Designing a minibinder against Hcp

This site on Hcp, a type VI secretion system tube protein from Acetobacteraceae, poses a mixed chemical problem. Nonpolar side chains lie beside polar backbone groups, so a binder must cover a greasy surface while replacing the hydrogen bonds that water would supply.

Target sequence: MSSSGSASSVYMCYGSVRGEAEVSAKVKKTPASGGWMQLTSCSLAAAMNYGQRFSMQAEGGGDVTPVQVSKMTDASSTGLFREALLGTFDKNAVIVFMRTGTDAPQEYMRIELEGCGIVDFSIDGGGEDRATEKFAIRYGRLTVISWGFDARGQATGQAMAMIENLA

Starting minibinder, 89 residues: GLRPIGPADDASANEAMIRLLLAIALGRVESVEPVAVDPETGIVEYRVVRSPDDPYEYVVRVRQYYAEDEDGNPVVVSKYLEKERRRRQ

Predicted structure:
């Protein structure tokens, strides 16, 4: 048996798409009307290597990096697929990164997205009981908020970064 | 009110956030060097190299200022403004 890493969990709410996940009451939702869904991964930017797949797109330094997401299929999948088919960029989304806290899970990073649309949606089955799905989120505005904590779990500070992607 | 960013306060956390912001704007980041600061506007220019093999570097302008969170605590805000590509010298 393998430990699947129990230190953090990632959750998203996207527009009015309903999710199956429950998150701590201390997590504040903003402006999404749907429920939460748990993500398997969320990549905001390639670490030190954006990848050769984007070399042509990166030549002029035009577009910013979309948010890359993967998750297991669940009740939210139909809604997310419908959003990808619409191709509109008018939704809001929030992605929260939770860590194990002393009393309750704590949010250590949050990504807020405005003017969002889903692109490159795909579903891959096989090997497990449920299929996985992957997609990218393009956005008109991105805000990243992070919190620091000391060894006792006390908040030590907050920082914020913002990008507007004019469209 | 507003106060300037302290020289040692949260320096490592702010550097990580800046590096993340620049990676989002450029796709990847190898090195980052602040090369100009306008104290009146809070705009900092960063010289960024995406990889050792990239013949280009980028000058990225970021406005940095203090705001308040919901509890009134100061928060450093870094707002991406624009980027300019130029050939490395």
């Amino acid at each position: 048996m393998s430990s699947s890493g129990s230190a953090s969990s990632v959750y998203m709410c996207y527009g009015s798409v309903r999710g199956e996940a429950e998150v701590s009451a201390k997590v504040k939702k903003t402006p999404a009307s749907g429920g939460w869904m748990q993500l398997t991964s969320c990549s905001l930017a390639a670490a030190m290597n954006y990848g050769q797949r984007f070399s042509m797109q990166a030549e002029g330094g035009g577009d910013v990096t979309p948010v890359q997401v993967s998750k297991m299929t669940d009740a939210s999948s139909t809604g997310l697929f419908r959003e990808a088919l619409l191709g509109t960029f008018d939704k809001n989304a929030v992605i929260v990164f939770m860590r194990t806290g002393t009393d309750a899970p704590q949010e250590y990073m949050r990504i807020e997205l405005e003017g969002c649309g889903i692109v490159d949606f795909s579903i891959d089955g096989g090997g497990e009981d449920r299929a996985t799905e992957k997609f990218a989120i393009r956005y008109g505005r991105l805000t990243v908020i992070s919190w620091g904590f000391d060894a006792r779990g006390q908040a030590t500070g907050q920082a914020m970064a913002m990008i507007e992607n004019l469209a | 009110g507003l106060r300037p960013i302290g020289p040692a306060d949260d320096a490592s956390a702010n550097e990580a956030m800046i590096r993340l912001l620049l990676a989002i704007a450029l796709g990847r980041v190898e090195s980052v060097e602040p090369v100009a600061v306008d104290p009146e506007t809070g705009i900092v220019e960063y010289r960024v190299v995406r990889s050792p093999d990239d013949p280009y570097e980028y000058v990225v302008r970021v406005r940095q200022y203090y705001a308040e969170d919901e509890d009134g605590n100061p928060v450093v805000v870094s707002k991406y403004l624009e980027k300019e590509r130029r050939r490395r010298q």

All structures and outcomes here are computed, and none reflects a measured affinity. Each mutant is compared with the template, the best design so far. Residues belong to the binder unless marked as the target's.

1. What does p.Arg19Val + p.Leu21Arg do in helix 1, where Arg19 has no steady target contact and Leu21 rests against target Ala161 and Ile163? Prediction: The modelled interaction gets much weaker, and the template stays. No reliable pose emerges. Putting a charge against nonpolar side chains is a plausible cause, although the substitutions are not separated.

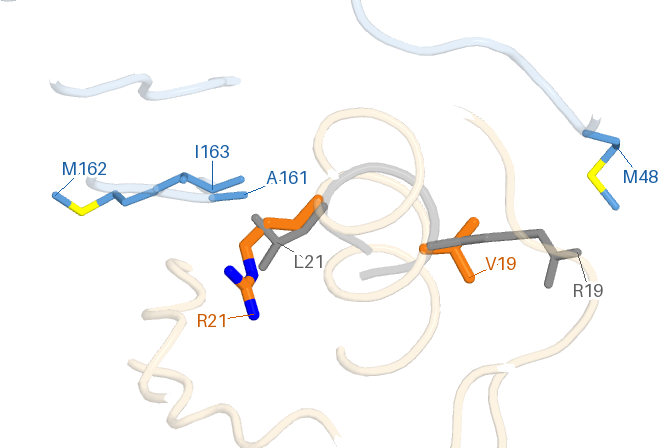
Substitutions p.Arg19Val + p.Leu21Arg are overlaid on the template's pose near target Ala161 and Ile163, with old side chains gray, new ones orange and target residues blue. Dashes in these pictures mark polar contacts in a single prediction; the text counts only contacts that most of the models share.

2. How does p.Pro4Leu + p.Val76Ile fare, given that Pro4 in strand 1 lacks steady target contact and Val76 in strand 5 pairs its backbone with target Met160? Prediction: Predicted affinity increases, and this mutant becomes the template. Ile76 adds a backbone hydrogen bond with target Gln158 and leans on target Ala159, while Leu4 stays unengaged. Leu2 and Asn14 now reach target Met160, and Met17 reaches target Ile145, though Val75 leaves target Ala159. The larger isoleucine may seat the strand better, but Leu4 could contribute indirectly.

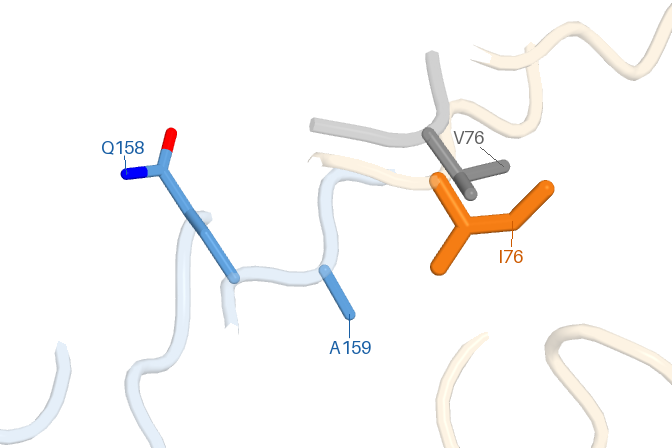
Substitution p.Val76Ile is shown with target Gln158 and Ala159.

3. What follows from p.Tyr66Arg + p.Tyr80Phe, when Tyr66 in strand 4 has no steady target partner and Tyr80 in strand 5 pairs with the backbone of target Met162 and touches target Ile163? Prediction: The pair is predicted to destabilize the complex greatly and is dropped. The binder cannot be placed with confidence, so contacts cannot show which substitution matters.

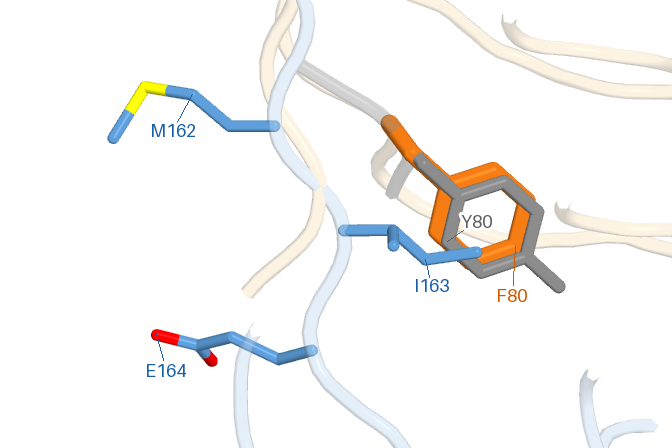
Substitution p.Tyr80Phe is overlaid on the template's pose beside target Met162, Ile163 and Glu164.

4. What about p.Val35Thr + p.Tyr66Arg + p.Tyr80Phe, which changes the same tyrosines plus Val35, a strand 2 residue without steady target contact? Prediction: Predicted affinity decreases sharply, leaving the template in place. Again there is no dependable pose, so Thr35 does not appear to compensate for the other two.

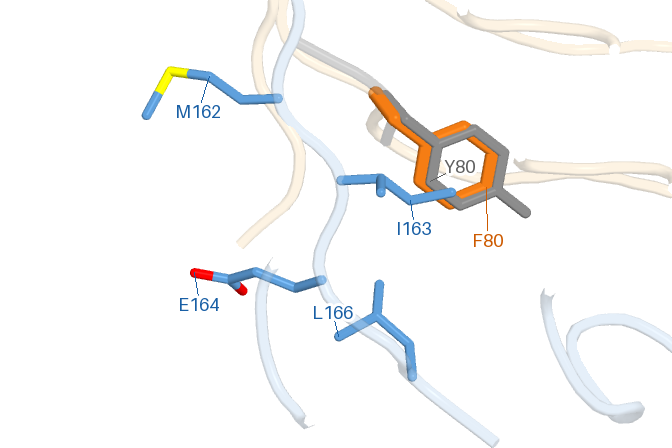
An overlay on the template's pose shows p.Tyr80Phe near target Met162, Ile163 and Leu166.

5. How does strand 5 respond to p.Lys79Ile + p.Tyr80Val, where Lys79 lies against target Met162 and Tyr80 engages target Met162 and Ile163? Prediction: The modelled interaction gets far weaker, and neither substitution is kept. Val80 retains the old contacts, but Ile79 only grazes target Met162, and Ile24 loses target Ile163. Two shorter, beta-branched side chains may cover this surface less well and shift the helix.

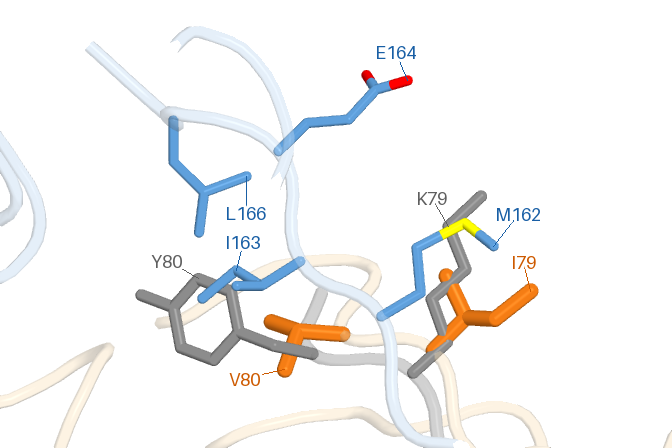
Substitutions p.Lys79Ile + p.Tyr80Val appear with target Met162, Ile163 and Leu166.

6. What happens with p.Val35Thr + p.Tyr80Phe, replacing the unengaged valine and the tyrosine at target Met162 and Ile163? Prediction: Predicted affinity is essentially unchanged, and the template stays. Phe80 preserves the tyrosine's contacts, suggesting that the hydroxyl is dispensable. Mutant 4 differs from this one only by p.Tyr66Arg, which implicates that substitution in its decline. Interface contacts do not explain the effect; Tyr66 may support the binder's own fold.

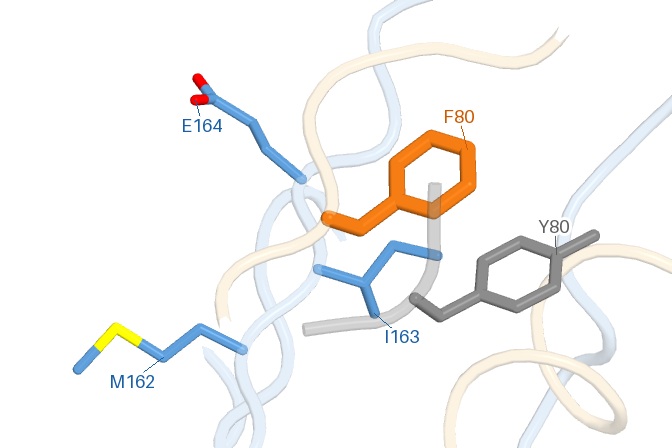
Substitution p.Tyr80Phe is drawn beside target Met162, Ile163 and Glu164.

7. What is the effect of p.Ile24Ser + p.Val77Tyr + p.Lys79Ile? In helix 1, Ile24 nestles against target Leu44 and Ile163 and hydrogen-bonds through its backbone to target Thr65. In strand 5, Val77 covers target Met160 and shares target Met162 with Lys79. Prediction: A large decrease in predicted affinity rules this mutant out. No convincing pose is found. Small, polar serine probably cannot replace isoleucine's nonpolar bulk, but the strand substitutions may also contribute.

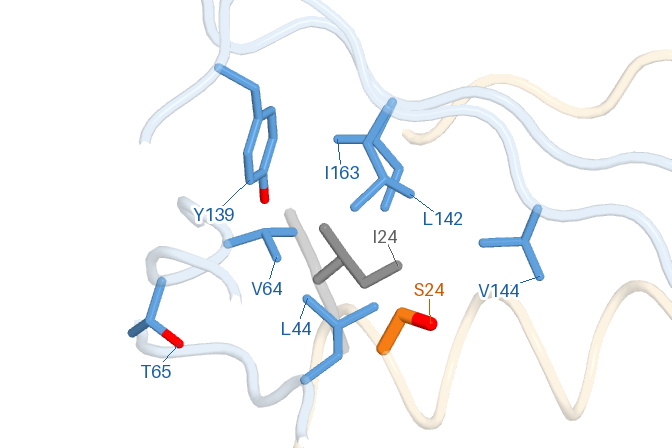
Substitution p.Ile24Ser is shown among target Leu44, Thr65 and Ile163.

8. What comes of p.Met17Ala + p.Ser78Val? Met17 in helix 1 spans target Val144, Ile145, Ser146, Ala159 and Ala161, while Ser78 in strand 5 pairs with the backbone of target Met160 and Met162. Prediction: These substitutions are predicted to destabilize the complex severely and are discarded. The binder's position becomes uncertain. Alanine is probably too short to span that patch, and valine might also crowd the paired strands.

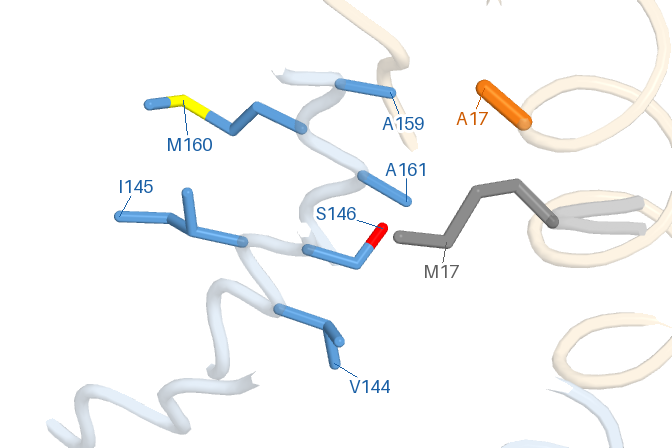
Substitution p.Met17Ala appears with target Val144, Ile145, Ala159 and Ala161.

9. How does p.Met17Leu + p.Val75Asn + p.Lys79Phe compare? Met17 covers the patch just described, Val75 in strand 5 touches target Gln158 and Met160, and Lys79 meets target Met162. Prediction: The modelled interaction gets much weaker, so the template holds. Leu17 keeps much of the patch, Asn75 hydrogen-bonds to the backbone of target Gln158, and Phe79 still meets target Met162. However, Asn14 loses its bond to target Met160, and Ile76 leaves target Ala159. The fit may be poorer, though these contacts hardly explain so large a drop.

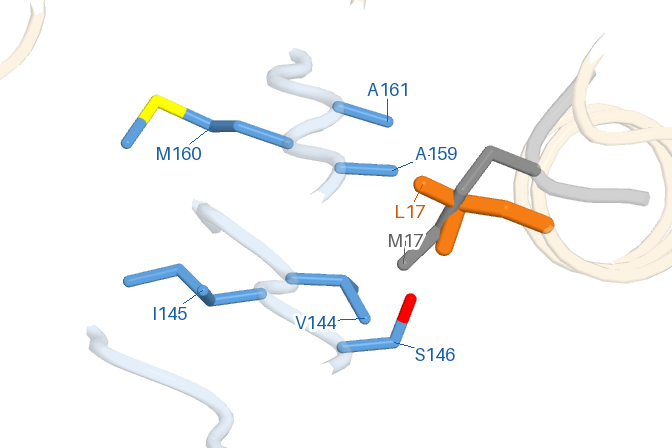
Substitution p.Met17Leu is drawn near target Val144, Ala159, Met160 and Ala161.

10. What does p.Ile76Arg + p.Arg85Gln do in strand 5, where Ile76 pairs with target Gln158 and Met160 and touches target Ala159, and Arg85 has no steady target partner? Prediction: The modelled interaction stays about as strong, and the template is retained. Arg76 keeps the backbone bonds but gives up target Ala159, which Val75 picks up. Gln85 bonds to the backbone of target Ala58. Backbone pairing may matter more than the side chain at position 76, or gains and losses may cancel.

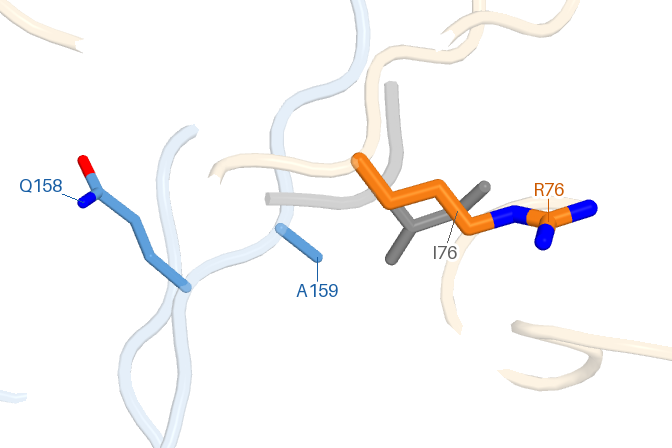
Substitution p.Ile76Arg is shown beside target Gln158 and Ala159.

11. What results from p.Ala23Pro + p.Asp53His + p.Asp69Asn? Ala23 in helix 1 brushes target Ala45 and Thr65, loop residue Asp53 has no steady target contact, and Asp69 in strand 4 just reaches target Gln158. Prediction: The trio is predicted to stabilize the complex and is carried forward in the new template. Asn69 hydrogen-bonds to target Gln158, Pro23 adds a light touch on target Ala47, and His53 stays unengaged. Leu20 gains target Leu44, while Met17 trades target Ile145 and Ser146 for target Met160. The neutral amide may suit the glutamine, and proline may adjust the helix, but no substitution is tested alone.

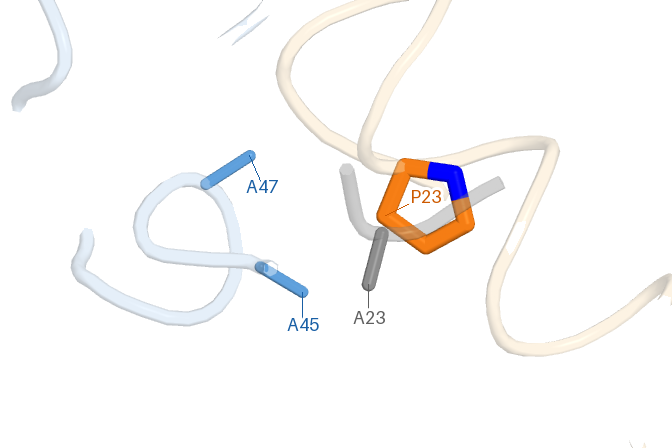
Substitution p.Ala23Pro appears next to target Ala45 and Ala47.

12. How does p.Met17Ala + p.Asn69Asp fare, with Met17 now on target Val144, Ala159, Met160 and Ala161, and Asn69 bonded to target Gln158? Prediction: Predicted affinity decreases steeply, and the template stands. Ala17 only skims target Met160 and Ala161, and both Asp69 and Pro74 lack their positions' former hydrogen bonds to target Gln158. Lost nonpolar cover and a loosened strand end could each contribute.

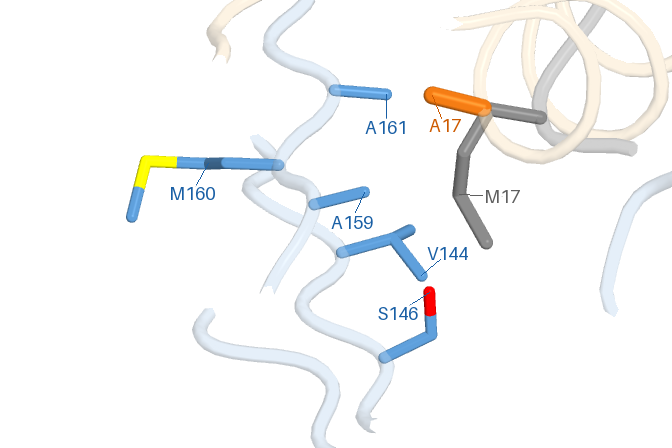
Substitution p.Met17Ala is shown with target Val144, Ala159, Met160 and Ala161.

13. And p.Met17Ala + p.Pro23Ala + p.Arg28Lys? Met17 covers the same patch, Pro23 grazes target Ala45, Ala47 and Thr65, and loop residue Arg28 brushes target Ala47 and Gly51. Prediction: The modelled interaction gets far weaker, and the mutant is set aside. Ala23 settles against target Ala45, but Ala17 scarcely reaches target Ala161, Lys28 has no steady contact, and Pro74 loses its bond with target Gln158. Shortening Met17 is the recurring suspect, although it always comes with other substitutions.

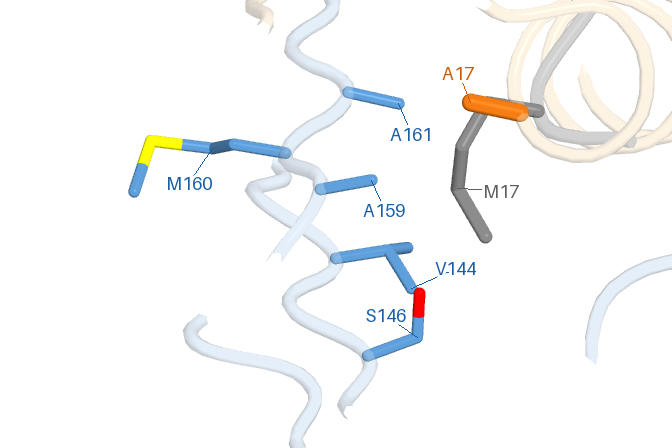
Target Val144, Ser146, Ala159 and Ala161 are drawn around p.Met17Ala.

14. What changes with p.Leu21Phe + p.Pro23Ala + p.Arg85Gln? Leu21 rests on target Ile163, Pro23 makes the same light contacts, and Arg85 now forms a salt bridge with target Glu59. Prediction: This combination is predicted to destabilize the complex greatly and is not kept. Phe21 spreads over target Ala161, Met162 and Ile163, and Ala23 still grazes target Ala45 and Thr65. The salt bridge disappears, Leu20 loses target Leu44 and Val144, and Pro74 loses its bond with target Gln158. The bulky ring may displace the helix, and the missing charge may add to the cost.

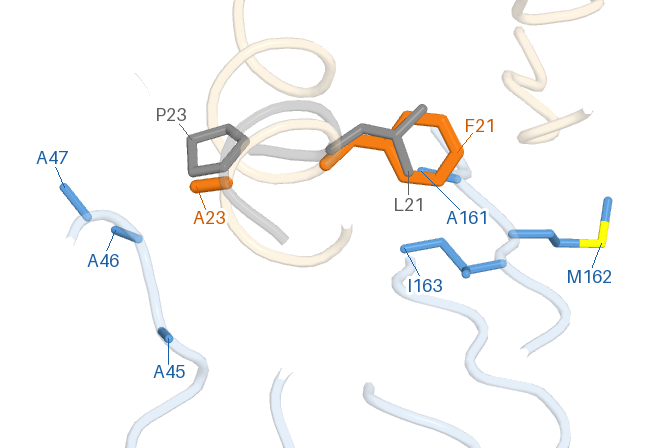
Substitutions p.Leu21Phe + p.Pro23Ala appear with target Ala45, Ala47, Ala161 and Ile163.

15. What does p.Pro23Ala + p.Ser78Val + p.Tyr80Ile do? Pro23 touches the target lightly, Ser78 pairs with target Met160 and Met162, and Tyr80 engages target Met162 and Ile163. Prediction: Predicted affinity decreases greatly, and the template remains. No trustworthy pose results. As in mutants 5 and 8, beta-branched side chains at positions 78 or 80 may fit poorly, despite their general preference for strands.

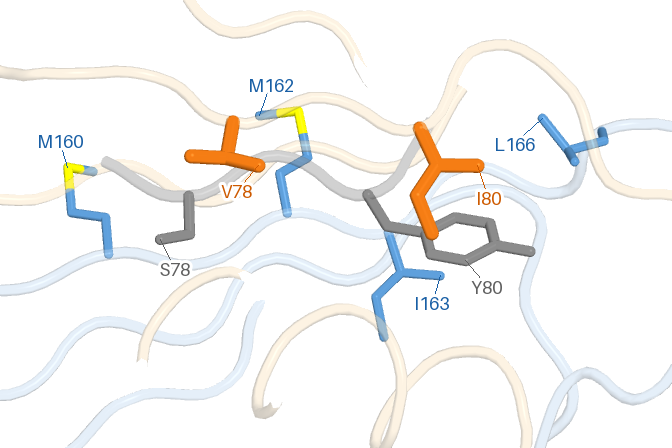
Substitutions p.Ser78Val + p.Tyr80Ile are shown near target Met160, Met162 and Ile163.

The best design is mutant 11, carrying p.Pro4Leu + p.Ala23Pro + p.Asp53His + p.Asp69Asn + p.Val76Ile. Its interface is confidently modelled, and its predicted interaction is far stronger than the starting design's.

Final sequence: GLRLIGPADDASANEAMIRLLLPIALGRVESVEPVAVDPETGIVEYRVVRSPHDPYEYVVRVRQYYAENEDGNPVIVSKYLEKERRRRQ

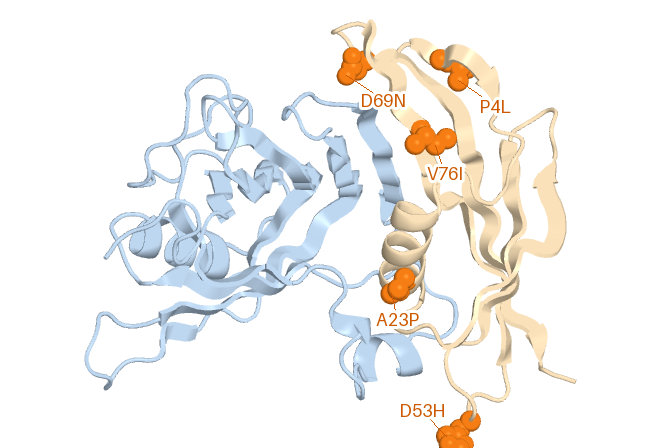
The final complex shows the target in pale blue and the binder in pale orange, with side chains that differ from the start as orange spheres.

What does this target want from a binder? The predictions favor a strand whose backbone, at positions 74, 76, 78 and 80, pairs with target Gln158, Met160 and Met162. Along it they favor small serine at 78 and an aromatic ring at 80, with Val75, Val77 and the long chain of Lys79 covering the target's methionines. Position 76 appears more tolerant. Polar contacts flank this stretch, from Asn69 to target Gln158 and from Arg85 to target Glu59.

Beside the strand, the predictions favor a nonpolar helix face: flexible Met17 over target Val144, Ala159 and Ala161, and aliphatic Leu20, Leu21 and Ile24 around target Leu44 and Ile163. They disfavor mutants that replace Met17 with alanine or leucine, put charge or a ring at 21, place serine at 24, or add beta-branching at 78 to 80, although all these lessons come from combined substitutions. The one isolated warning is arginine at 66, a position with no steady target contact in the template.